Our target was a DUF2203 family protein from Paenibacillus, or possibly one domain of it: MNRRFFTPREANELLPFIREDIVRLQKTKREFVEIALKLREMRITHEQASKEPPEDDLFQMEASMEFLQMEAKTLSDSIRLKGAELKDVDHGLVDFPARINGEEVLLCWKQGEERIEFYHGRDDGFRGRRPIPEGLE

Our starting binder was this nanobody: QVQLVESGGGLVRPGGSLRLSCAASGSTFLISGMGWYRQAPGKQRELVARINNLGSIDYADSVKGRFTISRDNAKNAVYLQMNSLKPEDTAVYYCNAPGAFLGDFDYWGQGTQVTVSS

In silico complex, binder last:
Amino acid sequence: MNRRFFTPREANELLPFIREDIVRLQKTKREFVEIALKLREMRITHEQASKEPPEDDLFQMEASMEFLQMEAKTLSDSIRLKGAELKDVDHGLVDFPARINGEEVLLCWKQGEERIEFYHGRDDGFRGRRPIPEGLE
Amino acid sequence: QVQLVESGGGLVRPGGSLRLSCAASGSTFLISGMGWYRQAPGKQRELVARINNLGSIDYADSVKGRFTISRDNAKNAVYLQMNSLKPEDTAVYYCNAPGAFLGDFDYWGQGTQVTVSS
């Protein structure tokens, strides 16, 4: 799949849609984790009582987790098809490929920020991000 | 949160053996498998071996027959037995664990150096 390069304006125009996908993905992850923790607790309880867990409960929990994983893939693919790179679900980190001064960089957005104002090199990550130079809209 | 800690790297002569270990800690129910990648100077990081939670194993062609990956579920650990080592195996070896919820959020260790030299 060919990589799309964004101007800051183009990336910011996508941001409302990216925000929505991130929120839904985070909700999906919370539901997945909740079921995974219940499953772990059920296994511990039945192991202590030397009993096997009920088969119907295991099947339903595993099926729910699989459904949530498929839903998560759909949401992640939605972000990628827009040309963005999802970096961190929990913190809502999303990068947008761009070119600044002829170099390939990543425009960087963190959930909670009103717009995209930072960028970094591919190997620098969030902690190495710098303000986007003025006039690059 | 998942942490991966590698050990077992070092210097070895050609034809020698090393065993790498990687232990996962934290929320290990969030990973769907574990494996090893390596990166030699000036080259791209490449898959070496991986084993998923169901026991399915995948090896790079360049290491088949020489390297063996195994898993200890009780310790949340994987091991890479590296036999018949060659100078071309010199690299930093990274432990990797794909995410169970969403497979595009891998966890990575800090890396351990393996050097195969006369």

The site on the target had two parts. Helices supplied hydrophobic residues such as L25, F32, V33, A36, L37, L68 and A72, mixed with polar ones such as T28, K29, R40, R43, Q69 and S76. Beside them, a strand and loop ran from L86 to H91. Residues are numbered straight along each chain, with no antibody numbering scheme.

Every structure and every effect on binding here comes from computation, and none has been checked by experiment. Each variant was built on the running best and compared with it. At first that was the starting nanobody, which the model could not place on the target with confidence.

We begin in the binder's CDR3 with F101I, which exchanged an aromatic ring, as yet without reliable contacts, for a branched aliphatic side chain. The variant scored below the start. Its placement was uncertain too, so there were no contacts to explain the difference.

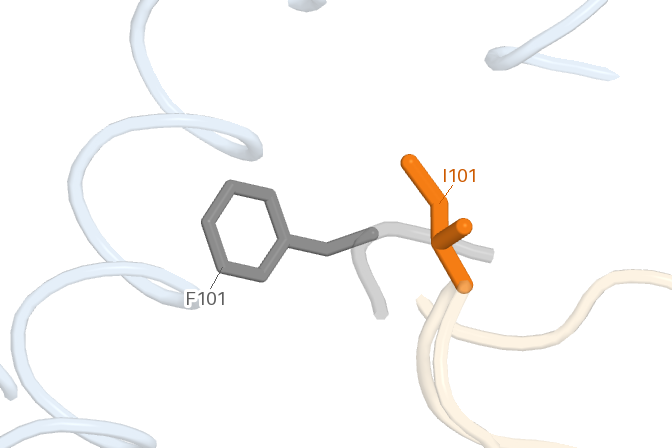
F101I, with the old binder laid onto the new pose and no target residue near enough to draw; in these close-ups the old side chain is gray, the new one orange and the target blue. Only one of the repeated predictions is pictured each time, with dashes for its possible hydrogen bonds; the discussion ignores those that don't recur across predictions.

F29Y/L30A/F101Y added hydroxyls to rings in the binder's CDR1 and CDR3 and shortened a CDR1 leucine, all at positions with no known partners. Predicted affinity fell. No dependable pose emerged, and the effects of the three substitutions could not be separated.

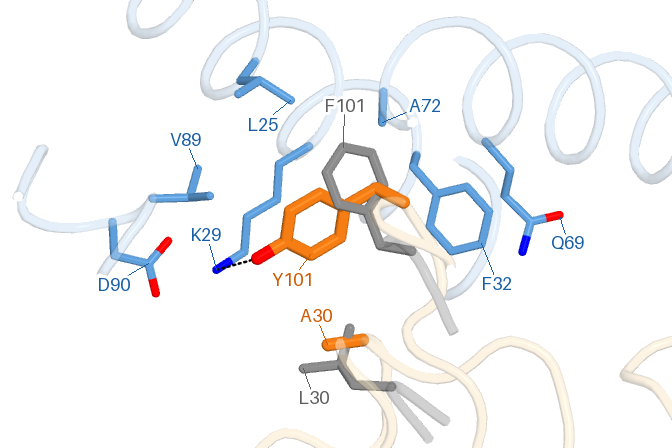
F101Y and L30A, shown with target L25, K29, F32, Q69, A72, V89 and D90.

F29K/A100G/F101N replaced two of the binder's phenylalanines with polar residues and removed a methyl group from CDR3, again with no established contacts at stake. This variant underperformed the start in silico and remained unplaced. Giving up hydrophobic surface may have hurt, though no structure could support that idea.

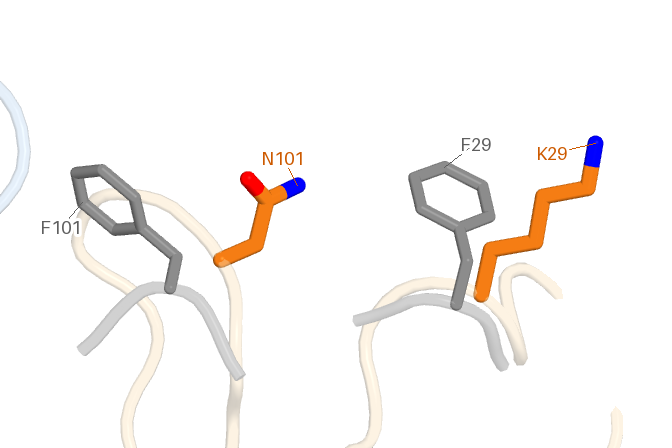
F101N and F29K, with the old binder laid onto the new pose and no target residue within drawing range.

F29R, on its own, put a long, positively charged side chain in place of the binder's CDR1 phenylalanine, whose partners were unknown. By the model, it was less likely to bind than the start. The arginine had no trustworthy contacts either, leaving the cause open.

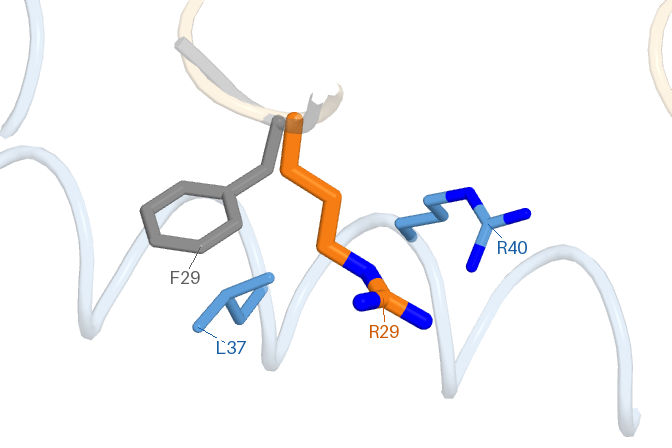
F29R near target L37 and R40, with the old binder laid onto the new pose.

One position along, L30N swapped the binder's leucine, also without an assigned partner, for an amide of similar size. It scored below the start. The model still could not settle on a pose, so the starting sequence stayed the running best.

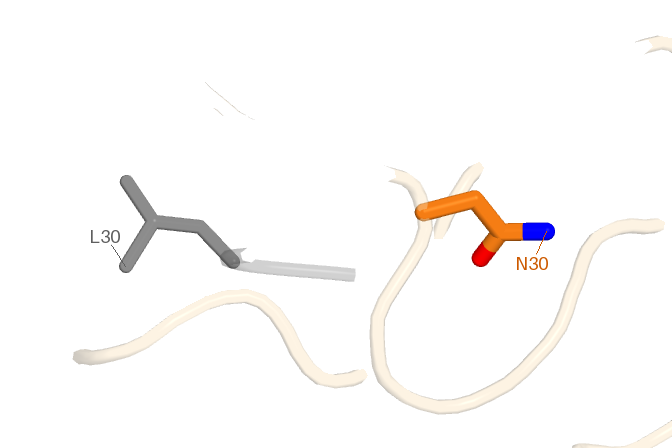
L30N, with the old binder laid onto the new pose and no target residue close enough to show.

A100V added two methyl groups to a CDR3 alanine that had no defined contacts. Predicted affinity rose, and this became the running best. Now there was a credible pose, in which the binder's V100 rested against target F32 and its backbone hydrogen-bonded to target Q69. Valine probably offered the aromatic ring more surface than alanine could, and its branching may also have steadied the loop.

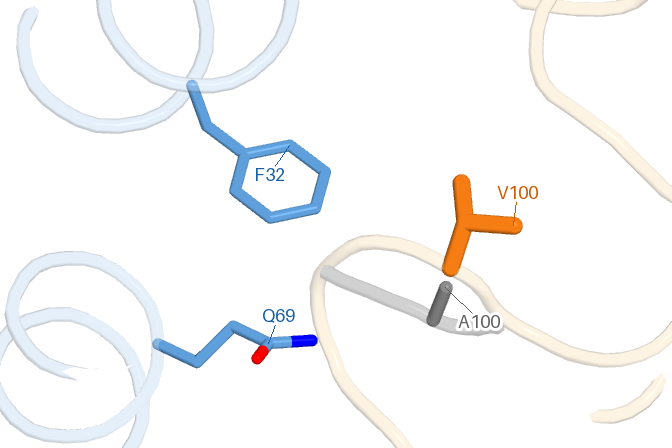
A100V beside target F32 and Q69.

With V100 carried forward, F101Y added a hydroxyl to a binder ring that lay among target L25, T28, K29, F32 and A72. The variant scored far below the running best. The pose was no longer reliable. That pocket was lined largely with carbon, so a plausible reading is that the hydroxyl found neither room nor a hydrogen-bonding partner.

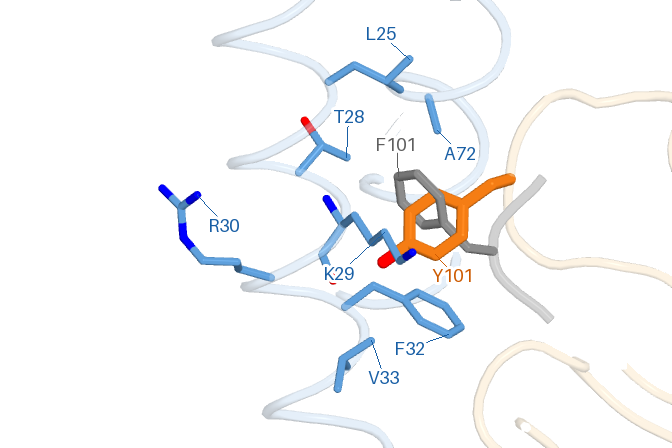
F101Y among target L25, T28, K29, R30, F32, V33 and A72.

Over in CDR1, I31V took a single carbon from the binder's isoleucine, which nestled against target V33, A36 and L37. Predicted affinity fell sharply, and the model lost its confidence in the placement. Since this was the only substitution, it suggests that the full reach of isoleucine was needed to cover that hydrophobic face of the helix.

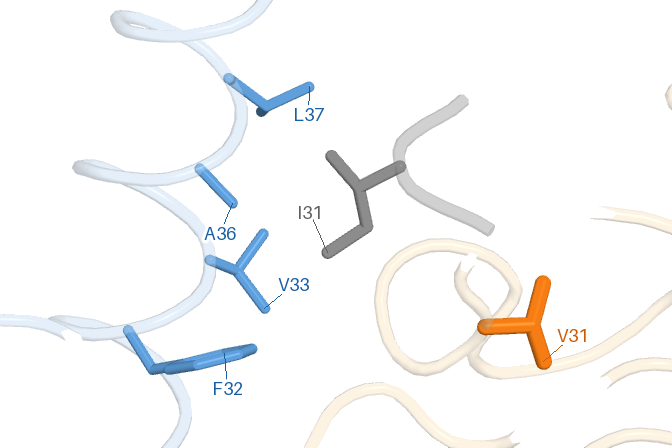
I31V laid onto the earlier design's pose, with target F32, V33, A36 and L37.

I31L/L54F/F105W touched all three binding loops. The binder's I31 sat on that same helical patch, L54 leaned on target R43, and F105 only grazed target L86. The combination underperformed badly in silico and had no convincing pose. Leucine's different branching may have spoiled the fit at position 31, but either enlarged side chain could also have been responsible.

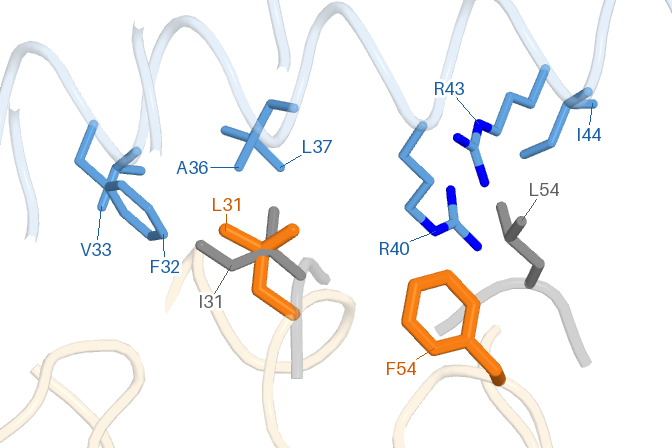
I31L and L54F, with target F32, V33, A36, L37, R40, R43 and I44.

F101V put a small, branched residue in place of the binder ring that spanned the pocket from target L25 to A72. The model judged it less likely to bind than the running best, and could not place it securely. Valine kept the hydrophobic character but was probably too short to fill the space.

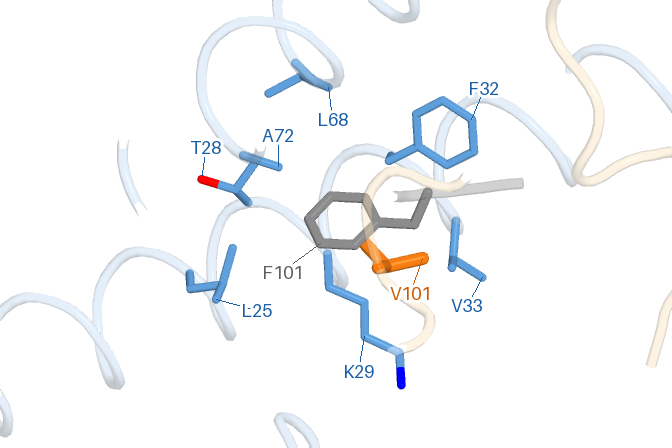
F101V surrounded by target L25, T28, K29, F32, V33, L68 and A72.

L30N then returned, this time alongside V100. Here the binder's L30 lay against target L37 and R40, with a hydrogen bond from its backbone to R40. The variant scored below the running best, and its pose became uncertain. Asparagine retained the backbone atoms, so the likelier loss was leucine's nonpolar contact with L37 and the carbon stem of the arginine.

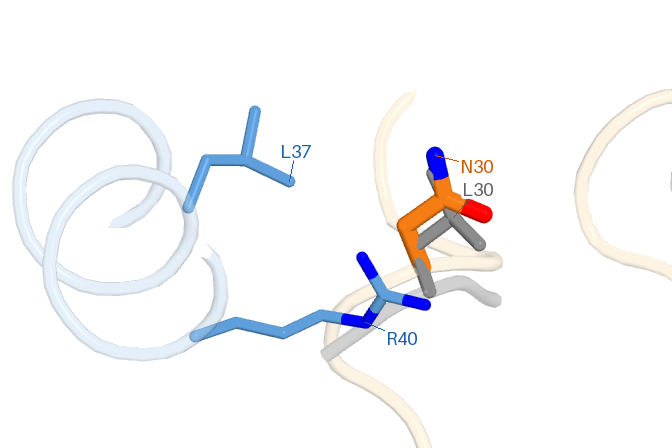
L30N next to target L37 and R40.

L30W/L54R/F101W placed tryptophans where the binder met target L37 and R40 and where it filled the pocket by target F32, and put arginine in place of the leucine touching target R43. Predicted affinity fell steeply. No reliable pose remained. The bulky indole rings may have been too much for those sites, although nothing here singled out one substitution.

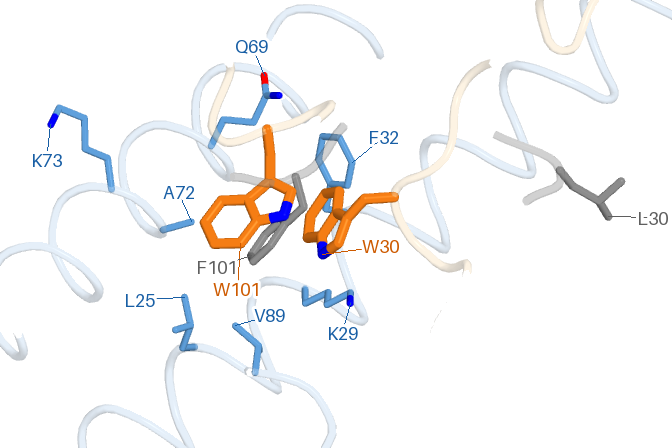
F101W and L30W laid onto the earlier design's pose, with target L25, K29, F32, Q69, A72, K73 and V89.

V100Y/F101L/F105L reworked CDR3, where the binder's V100 met target F32 and Q69, F101 occupied the pocket, and F105 brushed target L86. By the model, this variant was much less likely to bind, and its position on the target was unresolved. Tyrosine might have crowded the spot that valine fitted, but the two leucines confounded that reading.

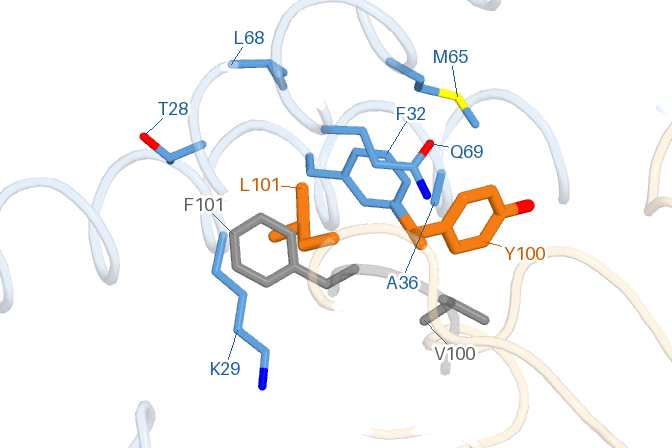
F101L and V100Y, with target T28, K29, F32, A36, M65, L68 and Q69.

G99E gave an acidic side chain to a CDR3 glycine that made no consistent contact with the target. It outperformed the running best in silico and took its place. The glutamate had no steady partner either, so the contacts did not explain the gain. Replacing glycine may have restrained the loop, or the charge may have been drawn toward basic target residues from a distance.

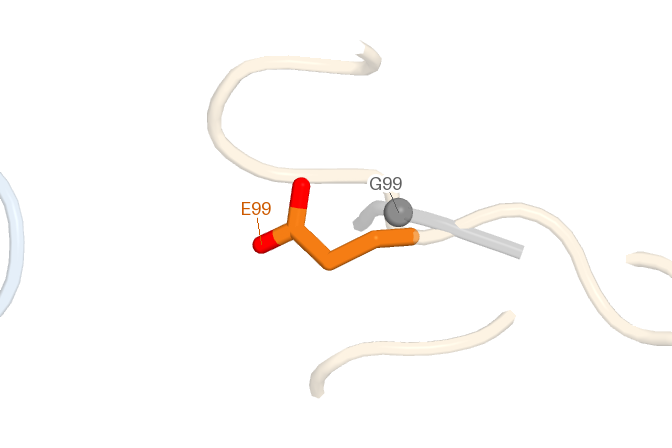
G99E, with no target residue near enough to be drawn.

Now carrying E99 and V100, we come to S32Y/E99D/V100E. The binder's S32 and E99 had no lasting target contacts, while V100 touched target F32 and hydrogen-bonded to Q69. Predicted affinity fell. Y32 and D99 found no steady partners, and E100 kept the backbone bond but lost the contact with F32, while the binder's L54 settled more closely on target R43. A carboxylate was probably a poor substitute for valine beside that ring, though it was not tested alone.

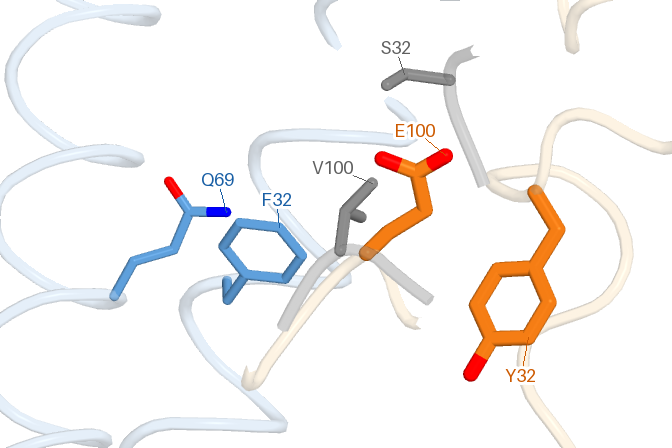
V100E and S32Y, shown with target F32 and Q69.

In L54R/F101I/G103P, the binder's L54 had been only skimming target R43, F101 had filled the pocket at target L25, T28, K29, F32 and A72, and G103 had had no regular partner. The variant scored far above the running best and replaced it.

The pose shifted. The binder's I101 gave up target L25 but kept the other pocket contacts and reached L68 and Q69, while P103 also lay against Q69. The binder's E99 now pressed against target K29 and formed a salt bridge with it, and the binder's T28 met target V33. R54 ended up near target R43, a pairing of like charges that offered no obvious benefit.

Proline may have stiffened CDR3 in a shape that let isoleucine sit well between the helices. Notice that F101I alone had scored below the start, so its value may have depended on its neighbors. No substitution in this trio can take the credit by itself.

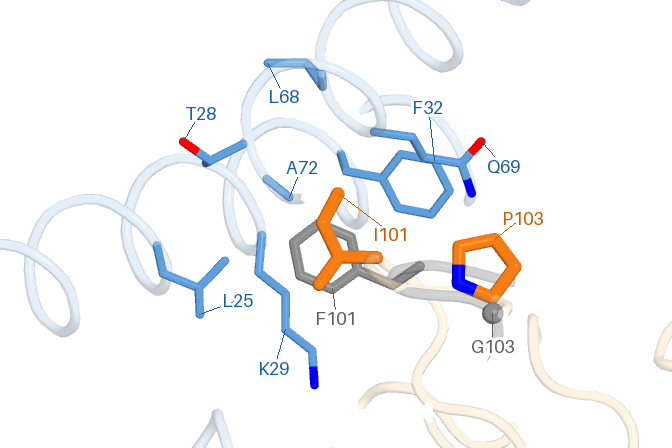
F101I and G103P, with target L25, T28, K29, F32, L68, Q69 and A72.

On that new background came L30G/R54T/F105Y. The binder's L30 touched target L37 and R40, R54 was near target R43, and F105 by now rested on target L86 and K87. This variant underperformed in silico. G30 made a backbone hydrogen bond to R40 but had no side chain to pack, T54 had no steady contact, and Y105 kept only L86. The lost packing apparently outweighed both the removal of the like-charge pair and a new contact between the binder's L102 and target L25.

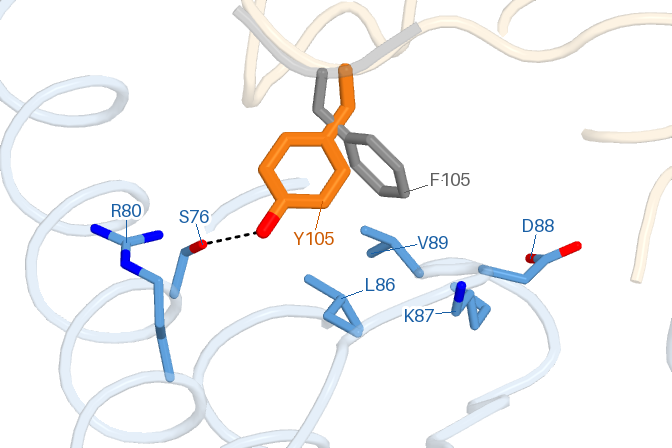
F105Y, with target S76, R80, L86, K87, D88 and V89.

L30Y/I31L/Y107I altered both flanks of the interface. The binder's L30 lay on target L37 and R40, I31 covered target V33, A36 and L37, and Y107 leaned on target D88 while hydrogen-bonding to the backbone of V89. Predicted affinity dropped by a wide margin.

Y30 kept the same partners, but L31 held only A36, and I107 lost steady contact altogether. The binder's L102 gained target L25, while its E99 came close to the like charge of target D90. Weaker anchoring on both flanks was the likely cause, though the share of each substitution is unknown.

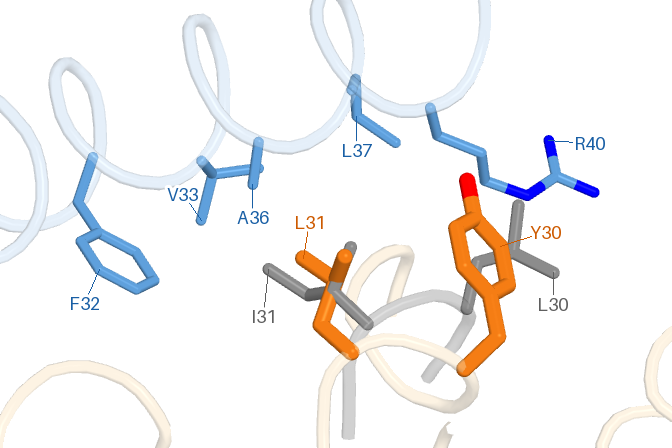
I31L and L30Y, with target F32, V33, A36, L37 and R40.

So the best design overall carried L54R/G99E/A100V/F101I/G103P. It scored far above the start, and its modeled interface was confident.

Here is its sequence: QVQLVESGGGLVRPGGSLRLSCAASGSTFLISGMGWYRQAPGKQRELVARINNRGSIDYADSVKGRFTISRDNAKNAVYLQMNSLKPEDTAVYYCNAPEVILPDFDYWGQGTQVTVSS

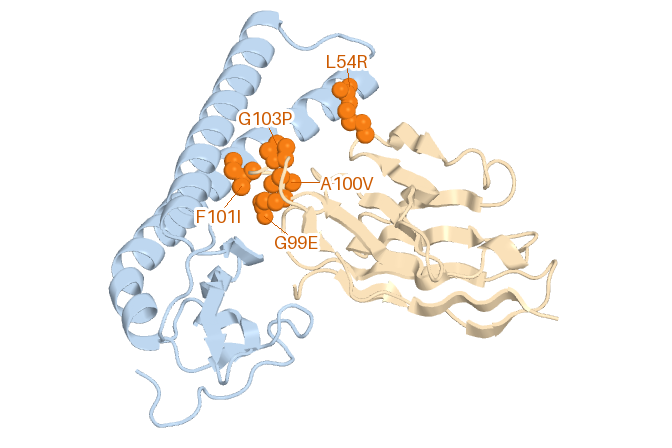
The whole final complex, with the target pale blue, the binder pale orange and the side chains that differ from the start as orange spheres.

What, then, does this target want? The predictions favor a hydrophobic CDR3 set against the helices. That means valine at binder position 100 against target F32, and a closely fitting nonpolar residue at 101: phenylalanine in the earlier pose, isoleucine in the best one, where it came with P103 against target Q69. The binder's L102 extends that surface to target A72 and S76, and glutamate at 99 can pair with target K29.

On one flank, the predictions favor keeping the binder's L30 and especially I31 against the helix bearing target V33, A36, L37 and R40. On the other, they favor F105 on target L86 and K87, and Y107 at target D88 and V89, with framework V2 and Q3 reaching target H91 and D90. The case for arginine at binder position 54 remains unproven.

The clearest things to avoid, by the model, are a shorter side chain at binder position 31, a polar one at 30, and tyrosine or valine at 101. Leucine at 31, tryptophans at the interface, and tyrosine or glutamate at 100 also deserve caution, though they appeared only in combinations. Across this site, the predictions favor a close hydrophobic fit over sheer bulk.